# Nanobody variants against dinitrogenase iron-molybdenum cofactor biosynthesis protein

Target sequence: MKIGIPTMGDSGLDEQVSHHFGRAPTFTIVNADTDELRIVPNTSEHQGGSGKPPELMAENDVDIMLCSNLGPRAIKMFEDIGIEVYTGADGTVEETLESWRSGELSEATDRDACRQHRHG

Starting nanobody, numbered sequentially along the chain: EVQLVESGGGVVQPGGSLRLSCVASRITGGMGSMAWYRQTPGNQRDWLATILVRGPTDYADSVKGRFTVSRDNAKNTVYLQMNSLRPEDTALYYCRDARRNYWGQGTLVTVSS

Predicted complex (target, then binder):
Amino acid sequence: MKIGIPTMGDSGLDEQVSHHFGRAPTFTIVNADTDELRIVPNTSEHQGGSGKPPELMAENDVDIMLCSNLGPRAIKMFEDIGIEVYTGADGTVEETLESWRSGELSEATDRDACRQHRHG
Amino acid sequence: EVQLVESGGGVVQPGGSLRLSCVASRITGGMGSMAWYRQTPGNQRDWLATILVRGPTDYADSVKGRFTVSRDNAKNTVYLQMNSLRPEDTALYYCRDARRNYWGQGTLVTVSS
């Protein structure tokens, strides 16, 4: 399993999660099977758009994203390419991985959230 | 409302095997990513394994190679196959649906001679 996290730099497990998904300077990709980390520059930031980060994650075989927050459009883009999204990531990469594993982060889904809102 | 019901717990000797099941009912749109946890009295829940909707899995080091998580989306069921059981595996076992942040009530596993 490969886990993608928007990050502020290249400090690995100690690096801070970026709260600006599309404008994060880097993505940290964790291979949960091997514990290896890879730091990927966010090239989409240099072009002024956010439409490339989901494609960049797919090119790196990312299975899930752990993000601070995401809008419905970004969630849908990830879902369309088969990448699951969790929100509520904060602090370091290591703290975020621990929160995800401990069940403190919830999967964000546009379909599930829309159904709940439309009931009311 | 969503309900998660764990089953398959029981008493087993060291080195034995058990298969736990978690059935989701009253669920619309299917199960999300599912995970297994265990808890001993006075301690926090320990994460054991996660299975994503599309099939990728992750395991805690303490169970990797001994436990296998799987899912049957047609039956809204997730399984935990536990092999080579040890006395330290004695715990209350829970499943969780990450899409709805929902937990089951647990099934007890006791490993003793």
């Amino acid at each position: 399993m490969k886990i993608g996290i928007p990050t502020m730099g290249d400090s690995g497990l100690d690096e801070q999660v970026s709260h600006h998904f599309g404008r994060a300077p880097t993505f940290t990709i964790v291979n949960a099977d091997t514990d290896e980390l890879r730091i990927v520059p966010n090239t989409s930031e240099h072009q002024g758009g956010s439409g490339k980060p989901p494609e960049l994650m797919a090119e790196n075989d990312v299975d899930i994203m752990l993000c601070s927050n995401l809008g419905p459009r970004a969630i849908k883009m990830f879902e369309d390419i088969g990448i699951e999204v969790y929100t509520g990531a904060d602090g370091t990469v290591e703290e975020t991985l621990e929160s995800w594993r401990s069940g403190e982060l919830s999967e964000a889904t546009d379909r599930d959230a829309c159904r709940q809102h439309r009931h009311g | 409302e969503v309900q998660l019901v764990e089953s398959g717990g029981g008493v087993v000797q060291p080195g034995g095997s058990l298969r736990l099941s978690c059935v989701a009912s009253r669920i619309t749109g299917g199960m999300g990513s599912m995970a297994w946890y265990r808890q001993t009295p006075g301690n926090q829940r320990d994460w054991l394994a996660t299975i994503l909707v599309r099939g990728p899995t992750d395991y805690a080091d303490s169970v990797k190679g001994r436990f296998t998580v799987s899912r049957d989306n047609a039956k809204n069921t997730v399984y935990l196959q536990m092999n080579s059981l040890r006395p330290e595996d004695t715990a209350l076992y829970y499943c969780r649906d990450a899409r709805r942040n929902y937990w089951g009530q647990g099934t007890l596993v006791t490993v003793s001679s």

All structures and binding effects described here are computed, not measured.

## 1. S33P and D58S

What do S33P in CDR1 and D58S in CDR2 do to the nanobody? Predicted affinity decreases sharply from that of the parent sequence, meaning the best design so far. Binder S33 hydrogen-bonds to target E84, while binder D58 rests on target M1 and forms a salt bridge with target R101. Proline has no hydroxyl and serine no charge, so either loss could explain why no reliable pose emerges.

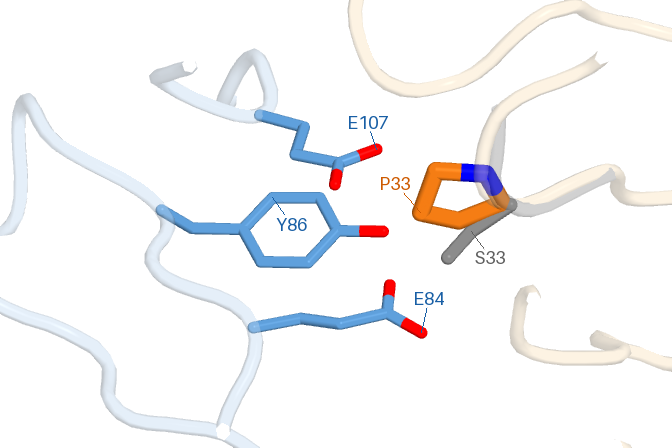
S33P on the parent pose near target E84, Y86 and E107, with the old side chain gray, the new one orange and target residues blue. Only one of the repeated predictions is pictured each time, with dashes for its possible hydrogen bonds; some don't hold up in repeat predictions, and the text doesn't count them.

## 2. P56F and R99Q

How does P56F in CDR2 fare with R99Q in CDR3? The variant ranks far lower. In the parent sequence, P56 lies against target M1 and D63, and R99 against target D112. The new complex is too uncertain to separate the effect of a bulkier ring from that of a lost charge.

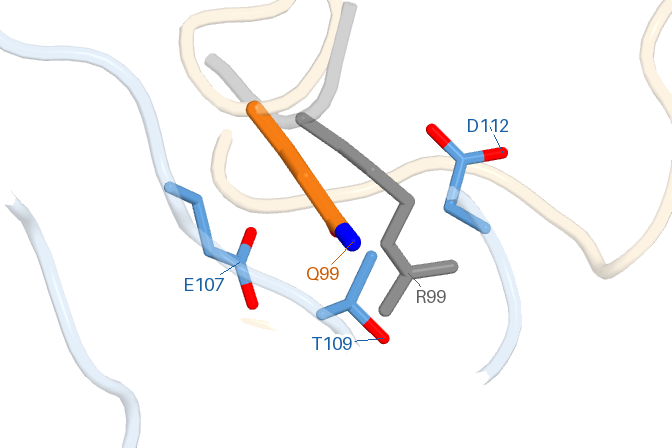
R99Q on the parent pose, near target E107, T109 and D112.

## 3. R100F

What follows from R100F in CDR3? It is predicted to strengthen binding and joins the parent sequence. Binder R100 sits close to target R115, another positive charge, whereas F100 makes no lasting contact. The gain probably comes from relieving repulsion.

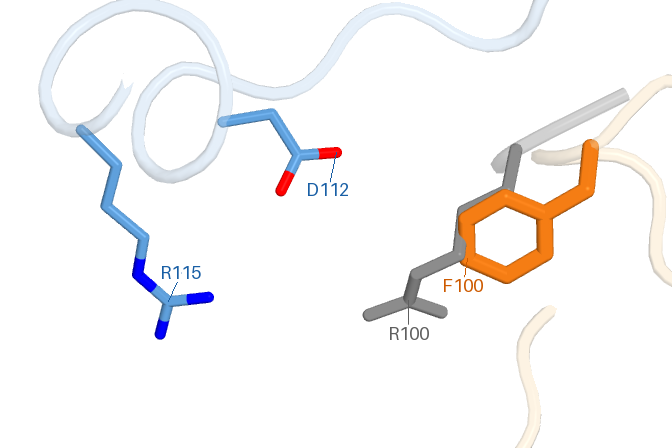
R100F beside target D112 and R115.

## 4. R96K and R99Y

What happens when CDR3 takes R96K and R99Y? The pair is computed to be highly unfavorable. Binder R96 hydrogen-bonds to the backbone of target G103, and R99 now lies against target E107. Lysine keeps the charge but lacks arginine's reach, while tyrosine drops a positive charge beside an acid. Without a dependable pose, both explanations remain open.

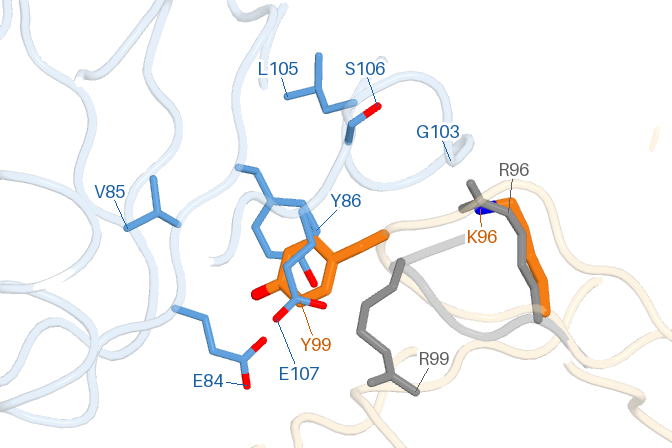
R96K and R99Y on the parent pose, near target Y86, G103 and E107.

## 5. P56V

How does P56V alone compare with the parent sequence? It ranks lower. Valine keeps proline's contacts with target M1 and D63, but binder T50 loses its packing against target W100. Removing the rigid ring may shift CDR2 in this background.

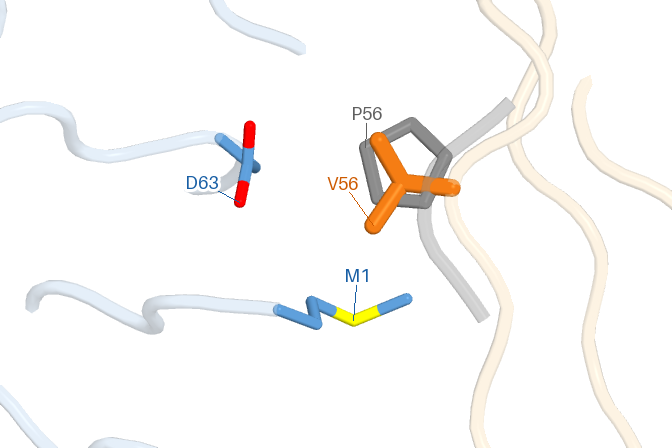
P56V beside target M1 and D63.

## 6. L52M and D58E

What do two conservative CDR2 substitutions, L52M and D58E, achieve? They are predicted to weaken binding greatly, leaving no credible pose. Binder L52 nestles among target M1, D63, I64 and E84, and D58 pairs with target R101. Both replacements are longer and more flexible, so one or both sites may demand a close fit.

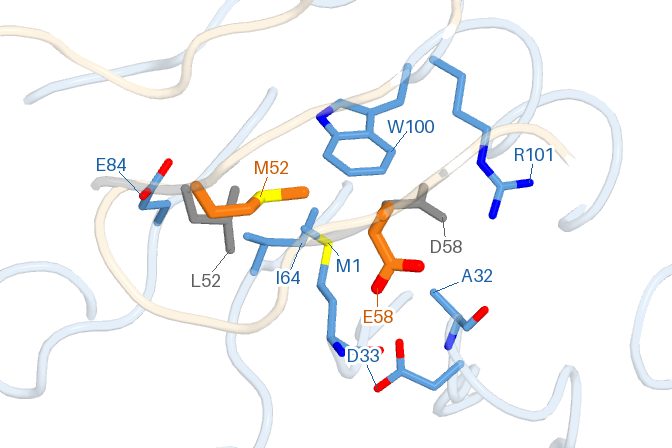
L52M and D58E on the parent pose, near target M1, I64 and R101.

## 7. L52E and T57S

Where does a variant with L52E and T57S in CDR2 rank? It ranks far lower and cannot be placed reliably. Binder T57 only grazes target M1 and D33. L52E is the likelier cause, since it puts a negative charge against hydrophobic target I64 and near the acids D63 and E84.

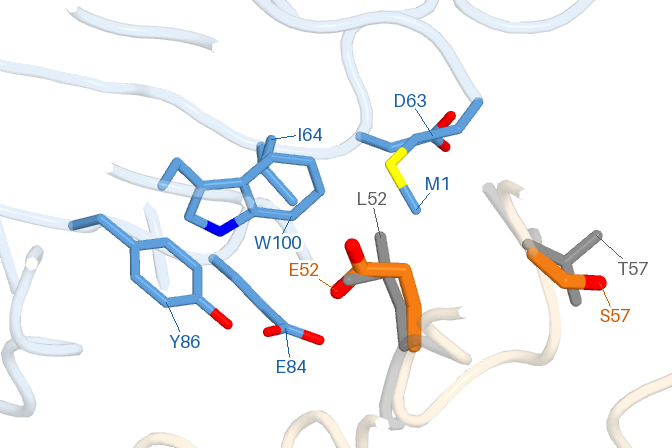
L52E and T57S on the parent pose, near target D63, I64 and E84.

## 8. P56S and A98S

What is the effect of serines in CDR2 and CDR3, P56S and A98S? Predicted affinity decreases, and the nanobody docks differently. S56 gives up proline's contacts with target M1 and D63. Position 98 trades packing on target Y86 for hydrogen bonds to target D33 and, through its own backbone, target R101. These new bonds apparently do not repay the loss of the original arrangement.

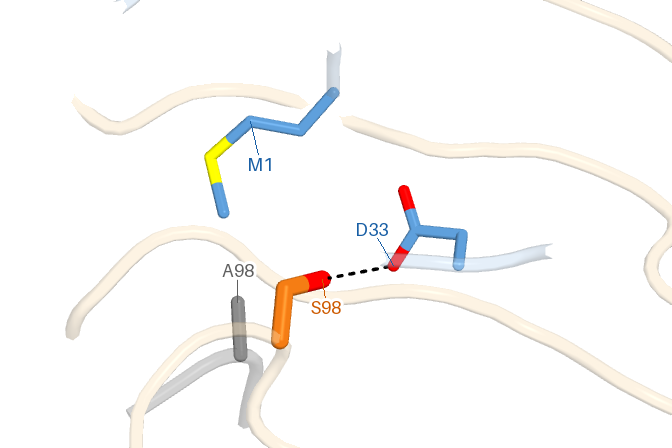
A98S near target M1 and D33, with the old binder laid onto the new pose.

## 9. L52F and P56E

How does CDR2 respond to L52F and P56E? The combination is computed to be very unfavorable, with no trustworthy pose. Phenylalanine may crowd the space leucine fills beside target M1 and I64. Glutamate at 56 may also repel target D63, which proline rests against.

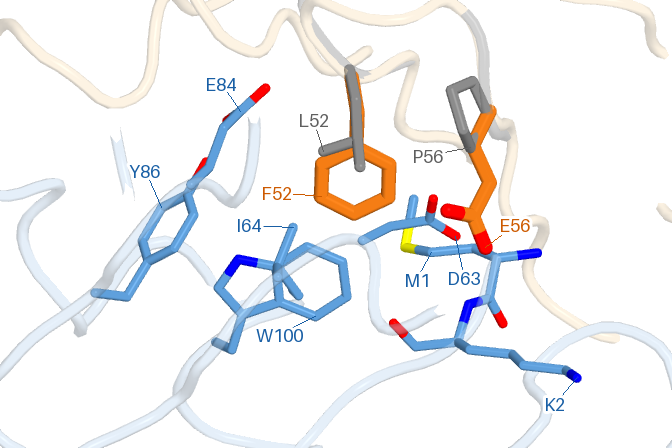
L52F and P56E on the parent pose, near target M1, D63 and I64.

## 10. L52V

What does L52V do by itself? Predicted affinity decreases steeply, and the pose becomes unreliable. Valine is still hydrophobic, but it is shorter and branches nearer the backbone. It probably cannot span target M1, D63, I64 and E84 as leucine does, which suggests that shape matters here.

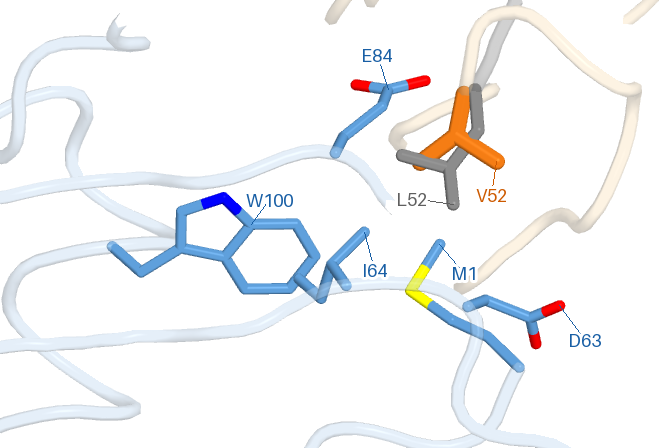
L52V on the parent pose, near target M1, D63, I64 and E84.

## 11. T57W and D58E

How do the CDR2 neighbors T57W and D58E fare? They rank far lower, without a convincing complex. Tryptophan adds considerable bulk where threonine just brushes target M1 and D33, and glutamate may misalign the salt bridge to target R101. D58E also appears in variant 6, but neither variant isolates it.

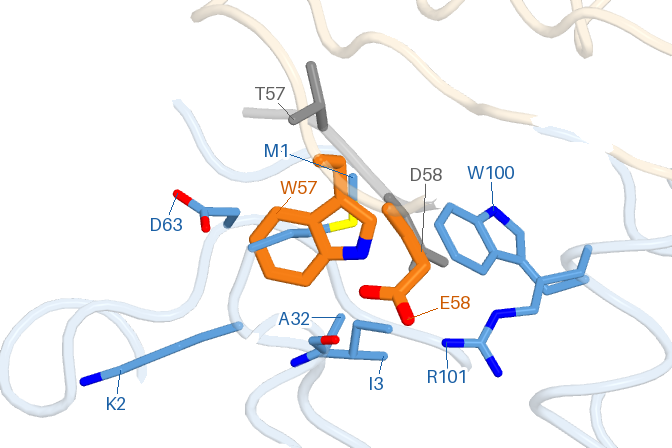
T57W and D58E on the parent pose, near target M1, A32 and R101.

## 12. A98L and R99E

What comes of A98L and R99E in CDR3? They are predicted to weaken binding. Despite its size, L98 only skims target Y86, which alanine packs against. E99 gains a salt bridge to target R111 and touches target T109, but remains beside the now like-charged target E107. Binder Y37 also loses its hydrogen bond to the target G103 backbone. These costs seem to outweigh the new bridge.

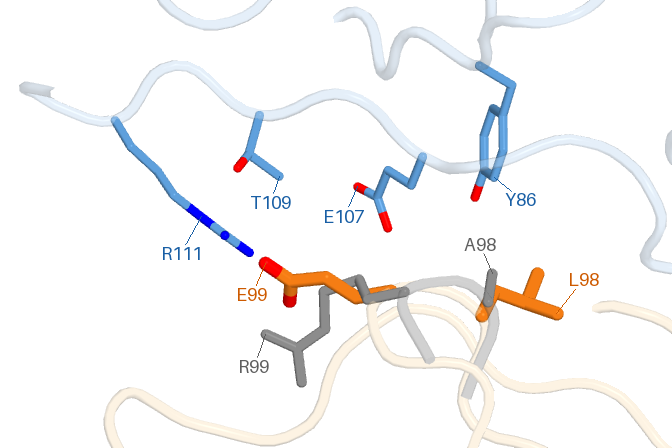
A98L and R99E beside target Y86, E107, T109 and R111.

## 13. V53F and R54N

What do V53F and R54N bring to CDR2? The pair is computed to be strongly unfavorable. Position 53 loses its backbone hydrogen bond to target E84 and merely packs against it, while N54 loses arginine's contact with target G82. Either change could loosen the loop's hold on this edge of the target.

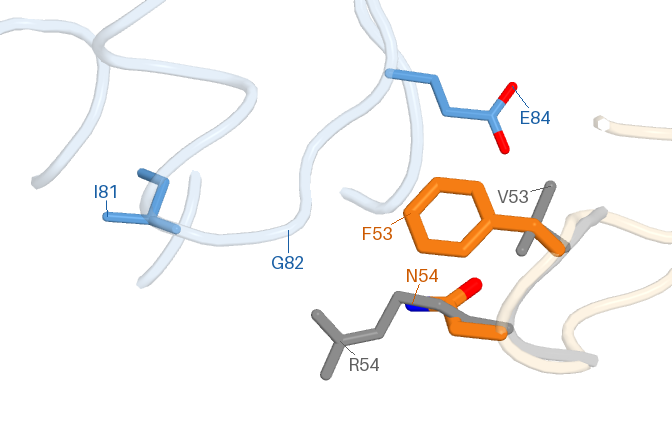
V53F and R54N beside target I81, G82 and E84.

## 14. T57L and R96Q

How does T57L in CDR2 combine with R96Q in CDR3? Predicted affinity decreases greatly, and no clear pose remains. Leucine enlarges a residue that hardly meets the target. Glutamine is neutral and shorter than arginine, so it may miss the target G103 backbone. Variant 4 also alters R96, pointing to its importance without proving it.

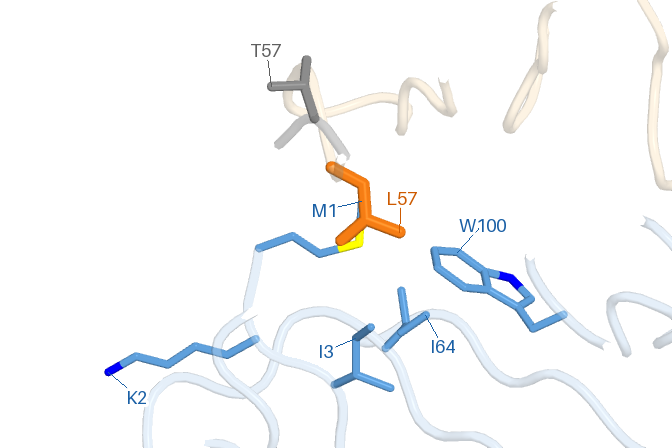
T57L on the parent pose, near target M1, K2 and W100.

## 15. S33N

What happens with S33N alone in CDR1? It ranks far lower and yields no reliable pose. Asparagine can donate hydrogen bonds, but its larger amide may not fit where serine's hydroxyl meets target E84. Together with variant 1, this suggests a need for a small donor.

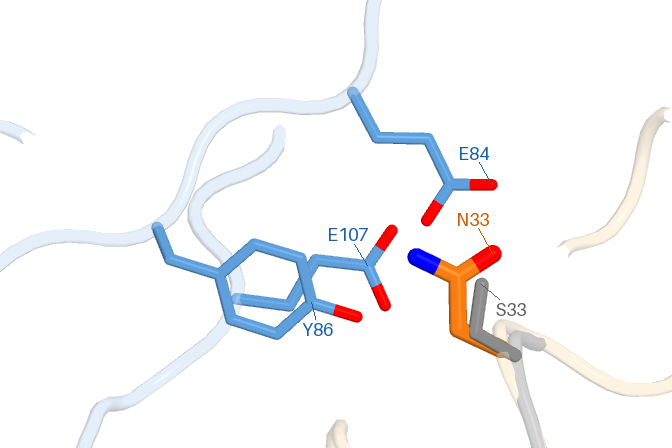
S33N on the parent pose, near target E84, Y86 and E107.

## 16. P56N

How does P56N affect the design? It is predicted to weaken binding substantially. Asparagine keeps proline's contact with target M1 but not with D63, and binder R54 comes away from target G82. As with serine, a short polar side chain seems a poor match for this spot.

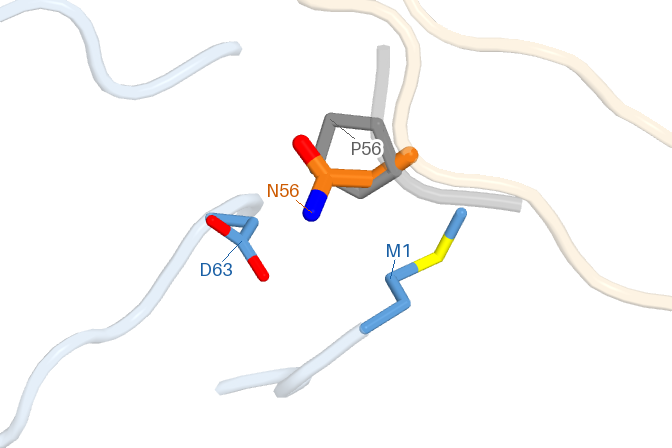
P56N beside target M1 and D63.

## 17. R99D

What does the CDR3 charge reversal R99D do? It is computed to be highly unfavorable, and the pose is uncertain. Binder R99 lies against target E107, so aspartate probably turns attraction into repulsion. The glutamate in variant 12 meets the same acid, but its longer side chain reaches target R111.

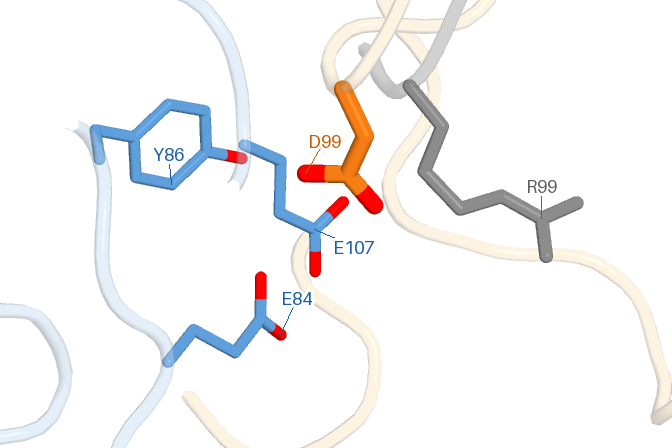
R99D on the parent pose, near target E84, Y86 and E107.

## 18. V53R and P56K

What results from V53R and P56K in CDR2? Predicted affinity increases, and both enter the parent sequence. R53 keeps the backbone hydrogen bond to target E84 and adds salt bridges to target E79, E84 and E107. K56 gives up target M1 but forms a salt bridge with D63.

Elsewhere, binder S33 gains hydrogen bonds to target Y86 and E107, and binder G29 gains one to target R111. Binder T50 leaves target W100, and L52 leaves target D63. Charge complementarity plausibly drives the gain, though neither substitution is tested alone.

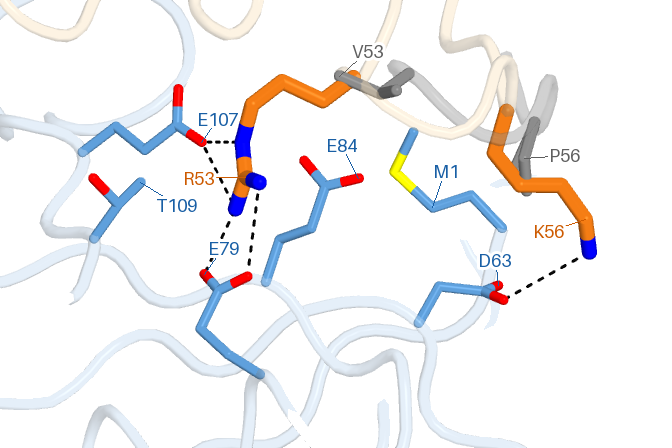
V53R and P56K beside target D63, E79, E84 and E107.

## 19. K56V and N101D

How do K56V in CDR2 and N101D in CDR3 compare with the parent sequence? The variant ranks higher, and both substitutions are kept. V56 surrenders the salt bridge but packs on target M1 as well as D63. Binder N101 grazes target G103, whereas D101 has no stable contact.

The hydrogen bonds from binder G29 to target R111 and from S33 to target Y86 disappear, and binder D97 approaches the like-charged target E107. The contacts do not readily explain the gain. Valine at 56 ranks lower in variant 5, so the new background or N101D may make the difference.

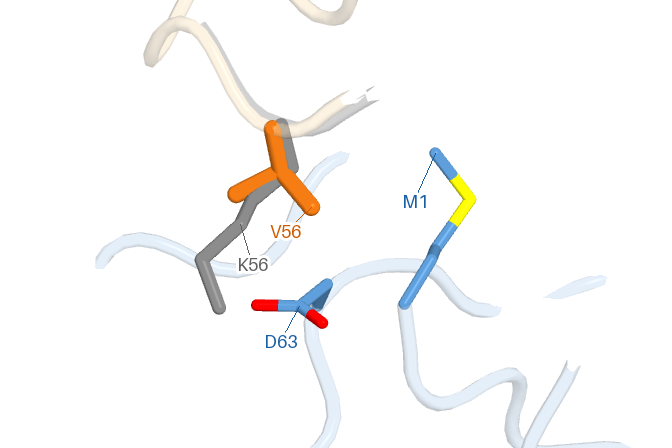
K56V beside target M1 and D63.

## The resulting design and what the target favors

Variant 19 is the best overall, carrying V53R, P56V, R100F and N101D. It ranks far higher than the starting nanobody and has a confidently predicted interface.

Final sequence: EVQLVESGGGVVQPGGSLRLSCVASRITGGMGSMAWYRQTPGNQRDWLATILRRGVTDYADSVKGRFTVSRDNAKNTVYLQMNSLRPEDTALYYCRDARFDYWGQGTLVTVSS

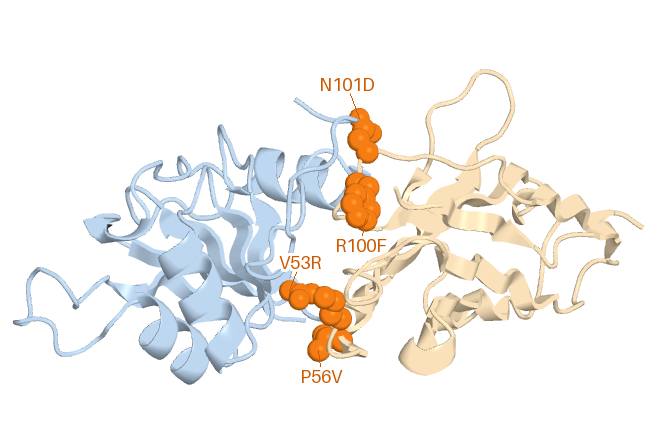
The final complex, with the target pale blue, the binder pale orange and side chains that differ from the start as orange spheres.

The predictions favor positive charge facing the target's acidic patch: binder R53 among E79, E84 and E107, and binder R99 against E107. They also favor a closely fitted leucine at binder 52, against target M1, D63 and I64, and a small hydroxyl at binder 33 for target E84. Position 56 depends on context, with proline, lysine and valine each appearing in a leading design.

The best design also retains binder R54 at target G82, D58 at target R101, R96 at target G103 and a small A98 against target Y86, although these are only ever changed in pairs. Framework residues Y37 and W47, never varied, hold the target's R101 to G103 stretch.

The predictions argue against resizing binder 33 or 52, placing short polar residues at 56, putting an acid at 99, or leaving a positive charge at binder 100 beside target R115.